# Shaping a minibinder against phosphoribosylglycinamide formyltransferase 1

Our target was phosphoribosylglycinamide formyltransferase 1 from Actinomycetota, an enzyme of purine biosynthesis, though the sequence may cover just one domain. The site combined largely hydrophobic helix and strand surfaces with a long, proline-rich loop.

Target sequence: MRIAVLASGSGTILQAMIEASIPIQLVVTDRQCTAETIATHNNITLIRVERNSYGKDFDRDTYTCEVRDALIDHKIDLIAMAGFGTILNKPIYDDFSNRILNTHPSLLPSFPGWHAVEEALEYGVK

Starting binder, 84 residues: GRPRVYLIREGPNQYTLAYVDERGRVAAQASVLYEETPDRSFALLIIEYPDPRGRIRPKVLVLRDVTLEEVVERYRRLVERLRR

The two are predicted to dock like this:
């Protein structure tokens, strides 16, 4: 299994994955950040896909395709979104739909005392 | 009450685990990828929990050849150990 980590900041999740002896094939960043230093110090291939805009004129489709192409080129099987600061859209989800692990779930369980999986999914906690 | 673990399905092979303490507070959350074929299984857990100073810290687990129920139990036991 070939794992990539997408990060934009401190890289604490990347560091924890390395400490757990998870082989990481690629780190992708959208900006200069500490995660880049962690990658290079651990001899992990690093690709920075910089944004050309942070305003409303940002071409998210083209940016997402560039990230996707880098992942495909490195034969990535699983993507860990570990503090990546650019929202990616449909092109990457078309190619990696069940292989993108998002960190930082946005919701607490809506049903305290409830632990039936399918009922939680039916109420659309996500 | 007593602590509870919630398993929330986010997608076909993606889950959130939440350890909710006796006061109803989330004491740890995990983002989980779980894949199972007839011959094998694979789980990756990225767990975020507060350390004694209140800083949120990550802990990562990789589990092989486990059921999803075993993933939940391993998560529960790890969180309880981290809370000591």
């Amino acid at each position: 299994m070939r794992i990539a980590v997408l990060a934009s900041g401190s890289g604490t999740i990347l560091q924890a994955m390395i400490e757990a002896s998870i082989p990481i094939q690629l780190v992708v960043t959208d900006r200069q950040c500490t995660a880049e230093t962690i990658a290079t110090h651990n001899n992990i291939t690093l690709i920075r896909v910089e944004r050309n805009s942070y305003g409303k004129d940002f071409d998210r489709d083209t940016y997402t395709c560039e990230v996707r192409d880098a992942l495909i080129d490195h034969k990535i099987d699983l993507i860990a979104m570990a503090g990546f600061g650019t929202i990616l859209n449909k092109p990457i989800y078309d190619d990696f739909s069940n292989r993108i692990l998002n960190t930082h779930p946005s919701l607490l369980p809506s049903f305290p005392g409830w632990h039936a999986v399918e009922e939680a999914l039916e109420y659309g906690v996500k | 009450g007593r602590p509870r673990v919630y398993l929330i399905r986010e997608g076909p092979n993606q889950y959130t685990l939440a350890y909710v303490d006796e006061r109803g507070r989330v004491a740890a959350q995990a983002s989980v990828l779980y894949e199972e074929t007839p011959d094998r299984s694979f789980a990756l857990l990225i767990i975020e929990y507060p350390d004694p100073r209140g800083r949120i810290r990550p802990k990562v687990l990789v589990l092989r050849d486990v059921t999803l129920e075993e993933v939940v139990e391993r998560y529960r036991r790890l969180v309880e150990r981290l809370r000591r």

Every structure and outcome here was computed, not measured. Each variant was built on, and compared with, the best design up to that point, which we'll call the working design.

## The binder's first and fourth strands

We began on the first strand with Arg4 to Lys. With this substitution present, the binder's predicted hold stayed about the same. Neither side chain made steady contact with the target, and although the binder's Val26 picked up target Phe111, the working design stood.

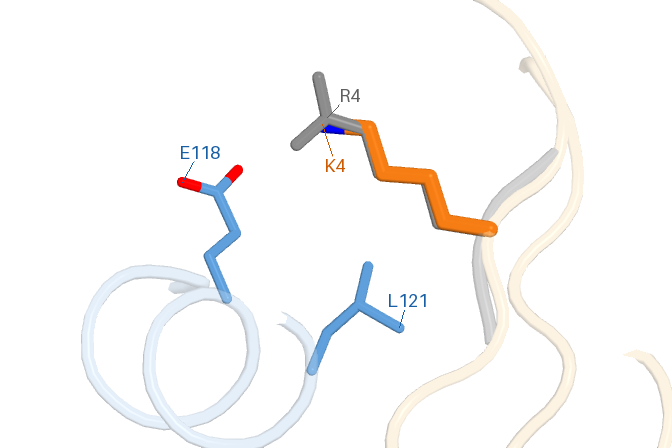
Arg4 to Lys near target Glu118 and Leu121, with the old binder laid onto the new pose; the old side chain is gray, the new orange and target residues blue. Only one of the repeated predictions is pictured each time, with dashes for its possible hydrogen bonds; the text goes by what most predictions agree on, which may be fewer bonds.

Next came Glu48 to Asp, on the fourth strand. Its effect on predicted binding was to weaken it. Glutamate had grazed target Ile13 and His104, whereas aspartate, one carbon shorter, lay against target Ser106 in a shifted pose. New contacts formed elsewhere, but the binder's Ser31 lost its packing against target Leu101 and its hydrogen bond to the Asn102 backbone, which may have been the greater cost. Glu48 stayed.

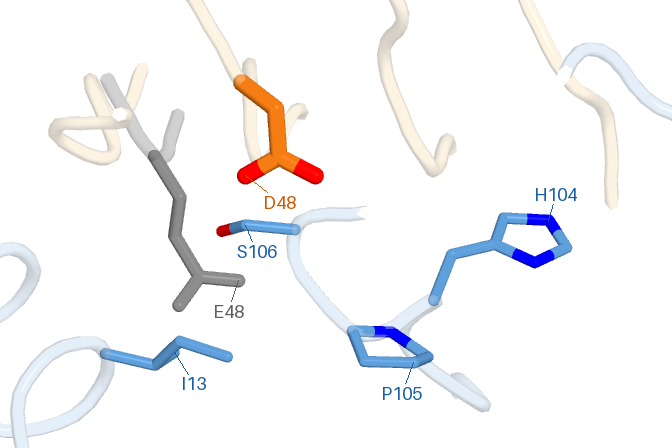
Glu48 to Asp, with target Ile13, His104, Pro105 and Ser106.

Once Glu48 to Asp was combined with Glu10 to Asn, the binder was predicted to grip more loosely than the working design. Asn10, on the first strand, only brushed target His104, and Asp48 found no steady partner. The pose shifted again, and the binder's Val60 left target Ala20. The aspartate was the likely cause, given its result alone, and neither substitution was kept.

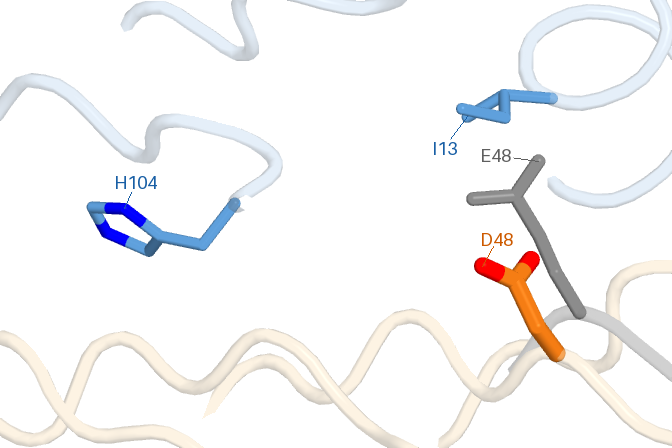
Glu48 to Asp in the paired variant, with target Ile13 and His104.

Next to the working design, the variant with Arg9 to Ala and Ile46 to Met was predicted to bind far worse, and it was dropped. It could not be placed reliably on the target. Arg9, on the first strand, had made no steady contact, but Ile46, on the fourth, had nestled against target Ile13, Leu101 and Thr103. Perhaps that patch suited a compact, branched side chain better than flexible methionine, though neither substitution was tested alone.

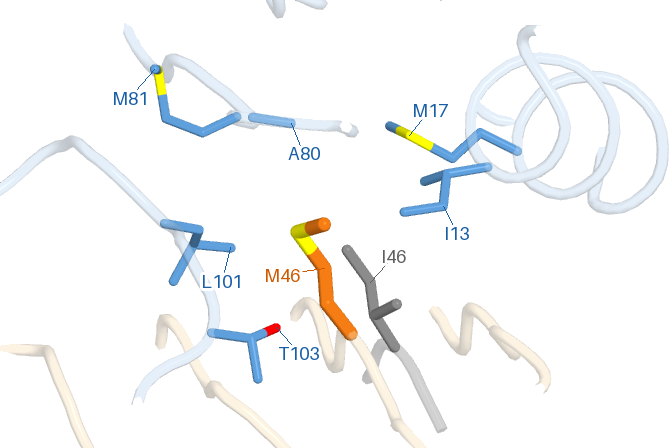
Ile46 to Met, with target residues including Ile13, Met17, Leu101 and Thr103.

For Phe42 to Leu, also on the fourth strand, the computed verdict was an impaired binder. The ring had rested against target Met1, and leucine made no steady contact. Aromatic rings pair well with methionine, and the smaller side chain probably fell short. Phe42 remained.

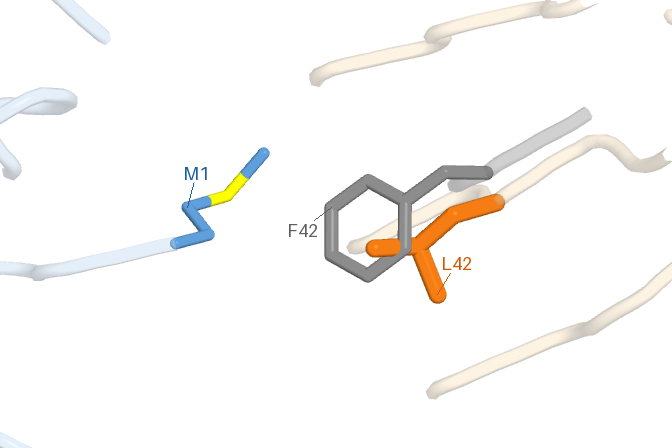
Phe42 to Leu beside target Met1.

With Arg4 to Tyr and Val5 to Asn both present, the predicted hold was essentially unchanged. Tyr4 reached target Ala116, while its neighbour on the first strand stayed unengaged. The new contact apparently added little, and the pair was set aside.

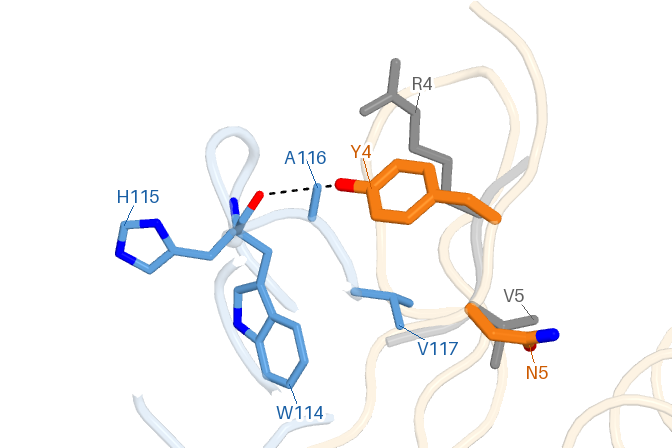
Arg4 to Tyr and Val5 to Asn near target Trp114 through Val117, with the old binder laid onto the new pose.

## The sheet face and its neighbouring loops

Then came Ala18 to Leu with Glu48 to Gln. What they did to predicted binding was strengthen it. On the second strand, Leu18 reached target Leu107, where alanine had made no steady contact. Gln48 packed against target Ile13 and Pro105 and hydrogen-bonded to the Thr103 backbone. Glutamine keeps glutamate's length but drops the charge and can donate a hydrogen bond, which plausibly suited this mostly nonpolar spot.

The binder's Gln29 also engaged target Pro105 and Leu107, and its Val5 formed a backbone hydrogen bond with target Tyr123. We could not divide the credit from this variant, and both substitutions entered the working design.

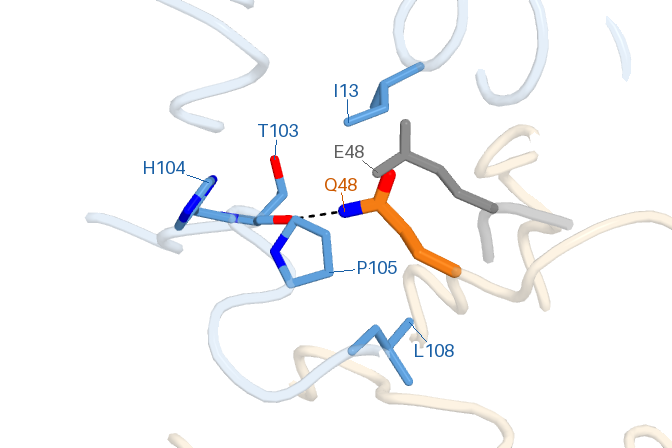
Glu48 to Gln, with target Ile13, Thr103, His104, Pro105 and Leu108.

Once Leu33 to Ile and Pro58 to Asp were made, the predicted grip was far looser than the working design's. On the third strand, position 33 kept target Leu78 but traded Met1 for Leu101. On the fifth, Pro58 had lain against target Thr12, Ile13 and Ala16; aspartate hydrogen-bonded to Thr12 but lost Ala16. The binder's Leu18 and Gln29 also lost their new loop contacts. A charge on that helix face may have been costly, though either substitution could have contributed. Both were discarded.

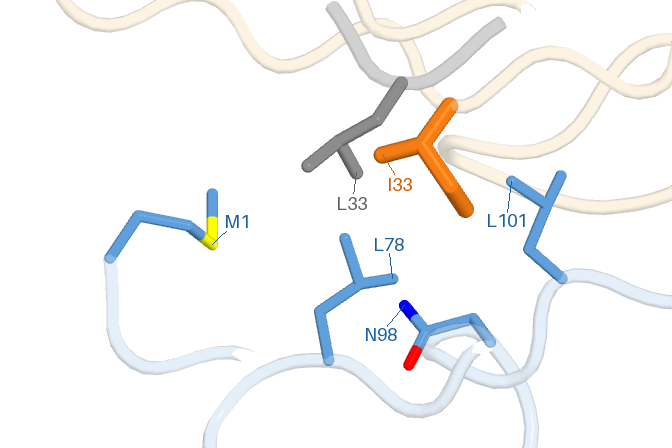
Leu33 to Ile, with target Met1, Leu78, Asn98 and Leu101.

Compared with the working design, the variant carrying Gly24 to Phe and Glu35 to Asp was predicted to bind far worse. Both positions had only skimmed the target. Now Phe24, in a loop, met target Trp114, and Asp35, on the third strand, formed a salt bridge with target Arg99. But the pose moved, and the binder's first strand lost its backbone hydrogen bonds to target Leu121 and Tyr123 and a salt bridge to Glu122. The local gains seemingly did not repay that rearrangement, and neither substitution went forward.

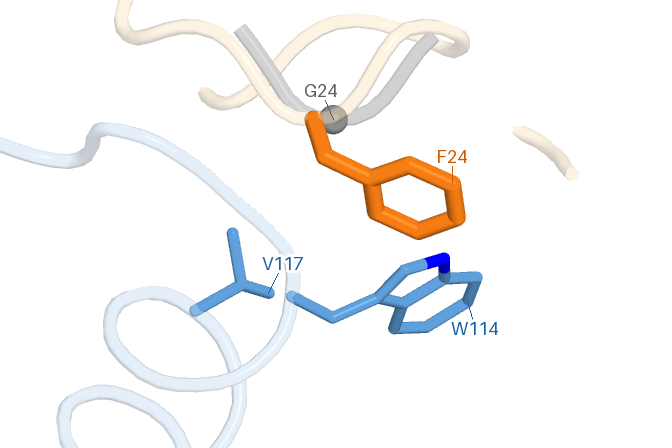
Gly24 to Phe near target Trp114 and Val117, with the old binder laid onto the new pose.

For Ala28 to Val with Val60 to Ile, the prediction was a poorer binder. Position 28, on the third strand, gave up its faint contact with target Leu108. Ile60, on the fifth, touched the same target residues as valine: Ala16, Met17, Ala20 and Ile22. Added bulk at either position may have disturbed the fit, since the binder's Leu18 and Gln29 both lost contacts with target Leu107. The working design stood.

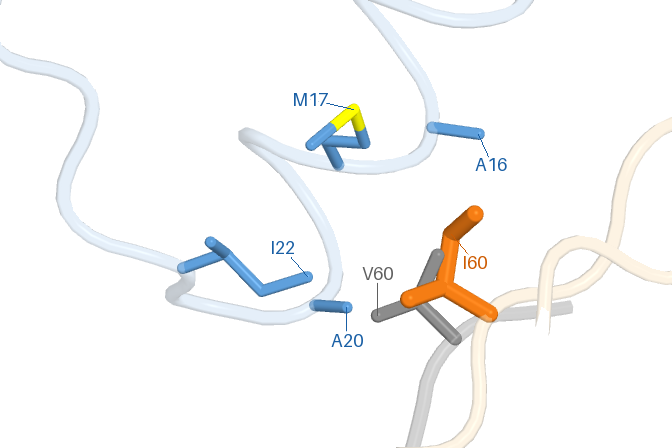
Val60 to Ile, with target Ala16, Met17, Ala20 and Ile22.

With Leu18 to Glu and Ile46 to Thr in place, the predicted hold loosened sharply, and no reliable pose emerged. One substitution put a charge where leucine had met target Leu107; the other put a smaller, polar residue where isoleucine had met target Ile13, Leu101 and Thr103. Lost hydrophobic packing at either spot could explain it, and neither was kept.

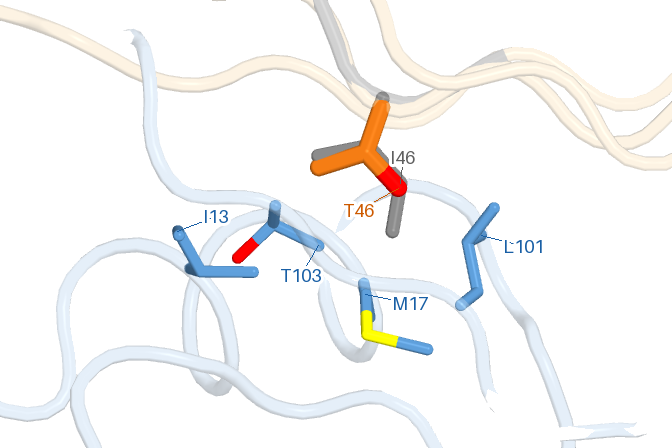
Ile46 to Thr near target Ile13, Met17, Leu101 and Thr103, with the variant laid onto the earlier design's pose.

## The edges of the interface

Together, Asn13 to Thr and Val72 to Leu left predicted binding about as it was. In a binder loop, Thr13 turned a glancing contact with target Asn98 into a hydrogen bond to its backbone. In the binder's helix, Leu72 only grazed target Tyr123, where valine had packed, and the first strand lost backbone bonds to target Leu121 and Tyr123. Gains and losses may have cancelled, and the pair was not adopted.

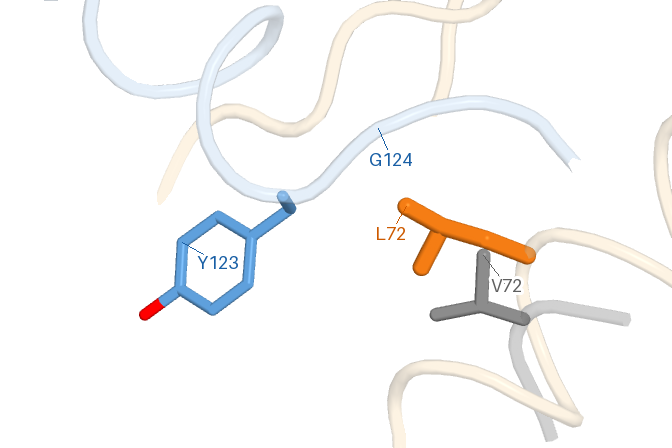
Val72 to Leu beside target Tyr123 and Gly124.

Once Tyr6 to Phe and Pro58 to Leu were made, the binder was expected to grip far more loosely than the working design. Position 6, on the first strand, moved from target Val117 and Ala120 to Glu122. Leu58 kept proline's partners, yet the binder's Ser31 came off target Leu101 and its Ile46 off target Thr103. Both variants lacking Pro58 had now fared badly, suggesting that its compact, rigid ring mattered, though each carried another substitution. This pair was dropped too.

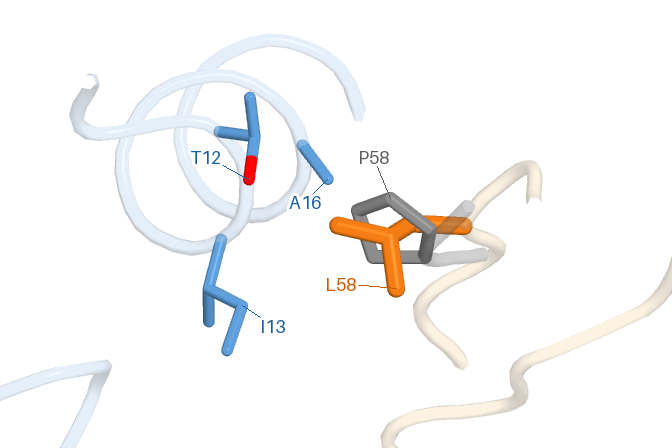
Pro58 to Leu, with target Thr12, Ile13 and Ala16.

Next to the working design, the variant with Pro50 to Ile and Leu78 to Thr was predicted to bind better. On the fourth strand, Ile50 reached target Pro109, where proline had made no steady contact. The binder's position 78, in its helix, had no steady partner before or after. The gain came despite the first strand losing its links to target Glu122 and Tyr123. The new hydrophobic contact was a plausible explanation, but it was never isolated, and both substitutions were carried forward.

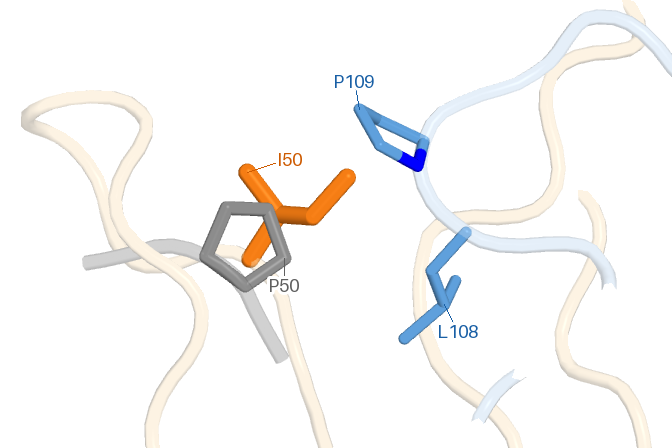
Pro50 to Ile beside target Leu108 and Pro109.

## The binder's third and fourth strands

For Gln48 to Ala alone, the computed verdict was a severely impaired binder. Alanine still touched target Pro105 but lost Ile13 and the hydrogen bond to the Thr103 backbone. Taken with the glutamate and aspartate results, this suggested that the position needed both reach and a hydrogen-bond donor. Gln48 stayed.

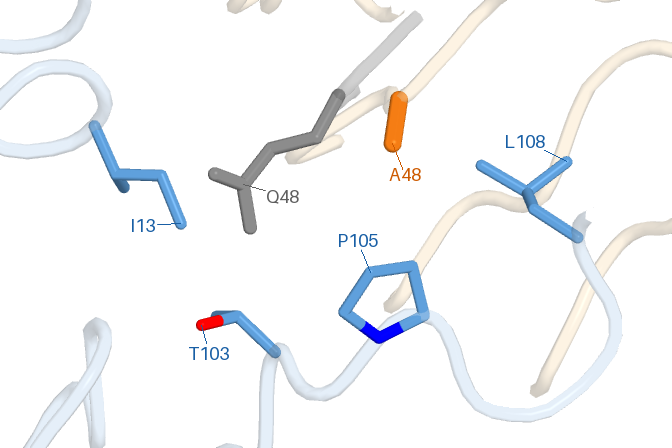
Gln48 to Ala, with target Ile13, Thr103, Pro105 and Leu108.

With Leu33 to Phe present, the predicted hold tightened. The ring kept leucine's partners, target Met1 and Leu78, and may have filled the space beside them more fully. Elsewhere, the binder's Gln14 settled against target Asn98, its Gln29 against target Leu107, and its Glu35 formed a salt bridge with target Arg99. Phe33 joined the working design.

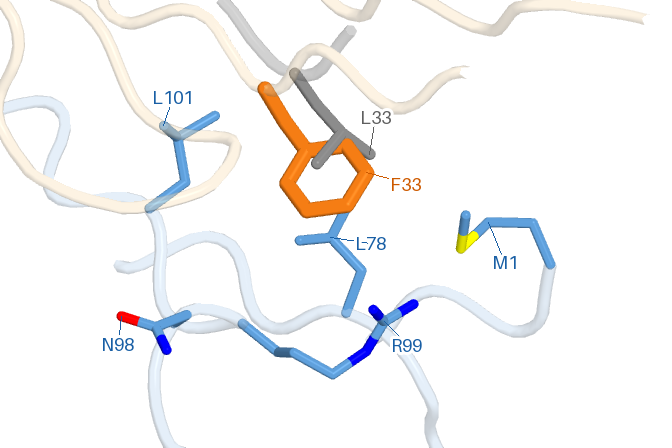
Leu33 to Phe, with target Met1, Leu78, Asn98, Arg99 and Leu101.

## The whole interface

The best design overall carried Ala18 to Leu, Leu33 to Phe, Glu48 to Gln, Pro50 to Ile and Leu78 to Thr. It was predicted to bind far better than the start, with a confidently modelled interface.

Final sequence: GRPRVYLIREGPNQYTLLYVDERGRVAAQASVFYEETPDRSFALLIIQYIDPRGRIRPKVLVLRDVTLEEVVERYRRTVERLRR

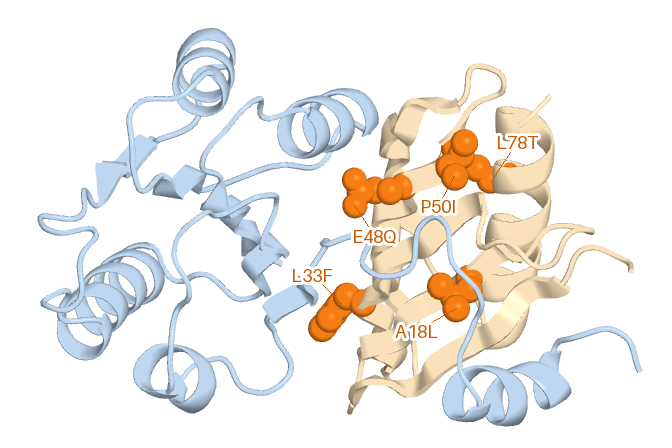
The final complex, with the target pale blue, the binder pale orange and side chains that differ from the start as orange spheres.

So what did this target want? The predictions favored a largely hydrophobic sheet face with neutral polar side chains reaching the target's backbone. Single substitutions gave the clearest evidence: glutamine at binder position 48, bonding to target Thr103, and phenylalanine at binder positions 33 and 42, beside target Met1.

Less directly, paired substitutions favored the binder's Ile46 against target Ile13 and Leu101, its compact Pro58 and Val60 along the target helix, and its hydrophobic Leu18 and Ile50 on target Leu107 and Pro109. The binder's Gln29 and Ser31 also bonded to the target's backbone, though neither was varied.

The predictions argued against shortening binder position 48 or removing the ring at 42 and, more tentatively, against replacing Ile46 or Pro58 or putting charge on the hydrophobic patches. They also gave little reason to chase a new contact that displaced the rest of the sheet.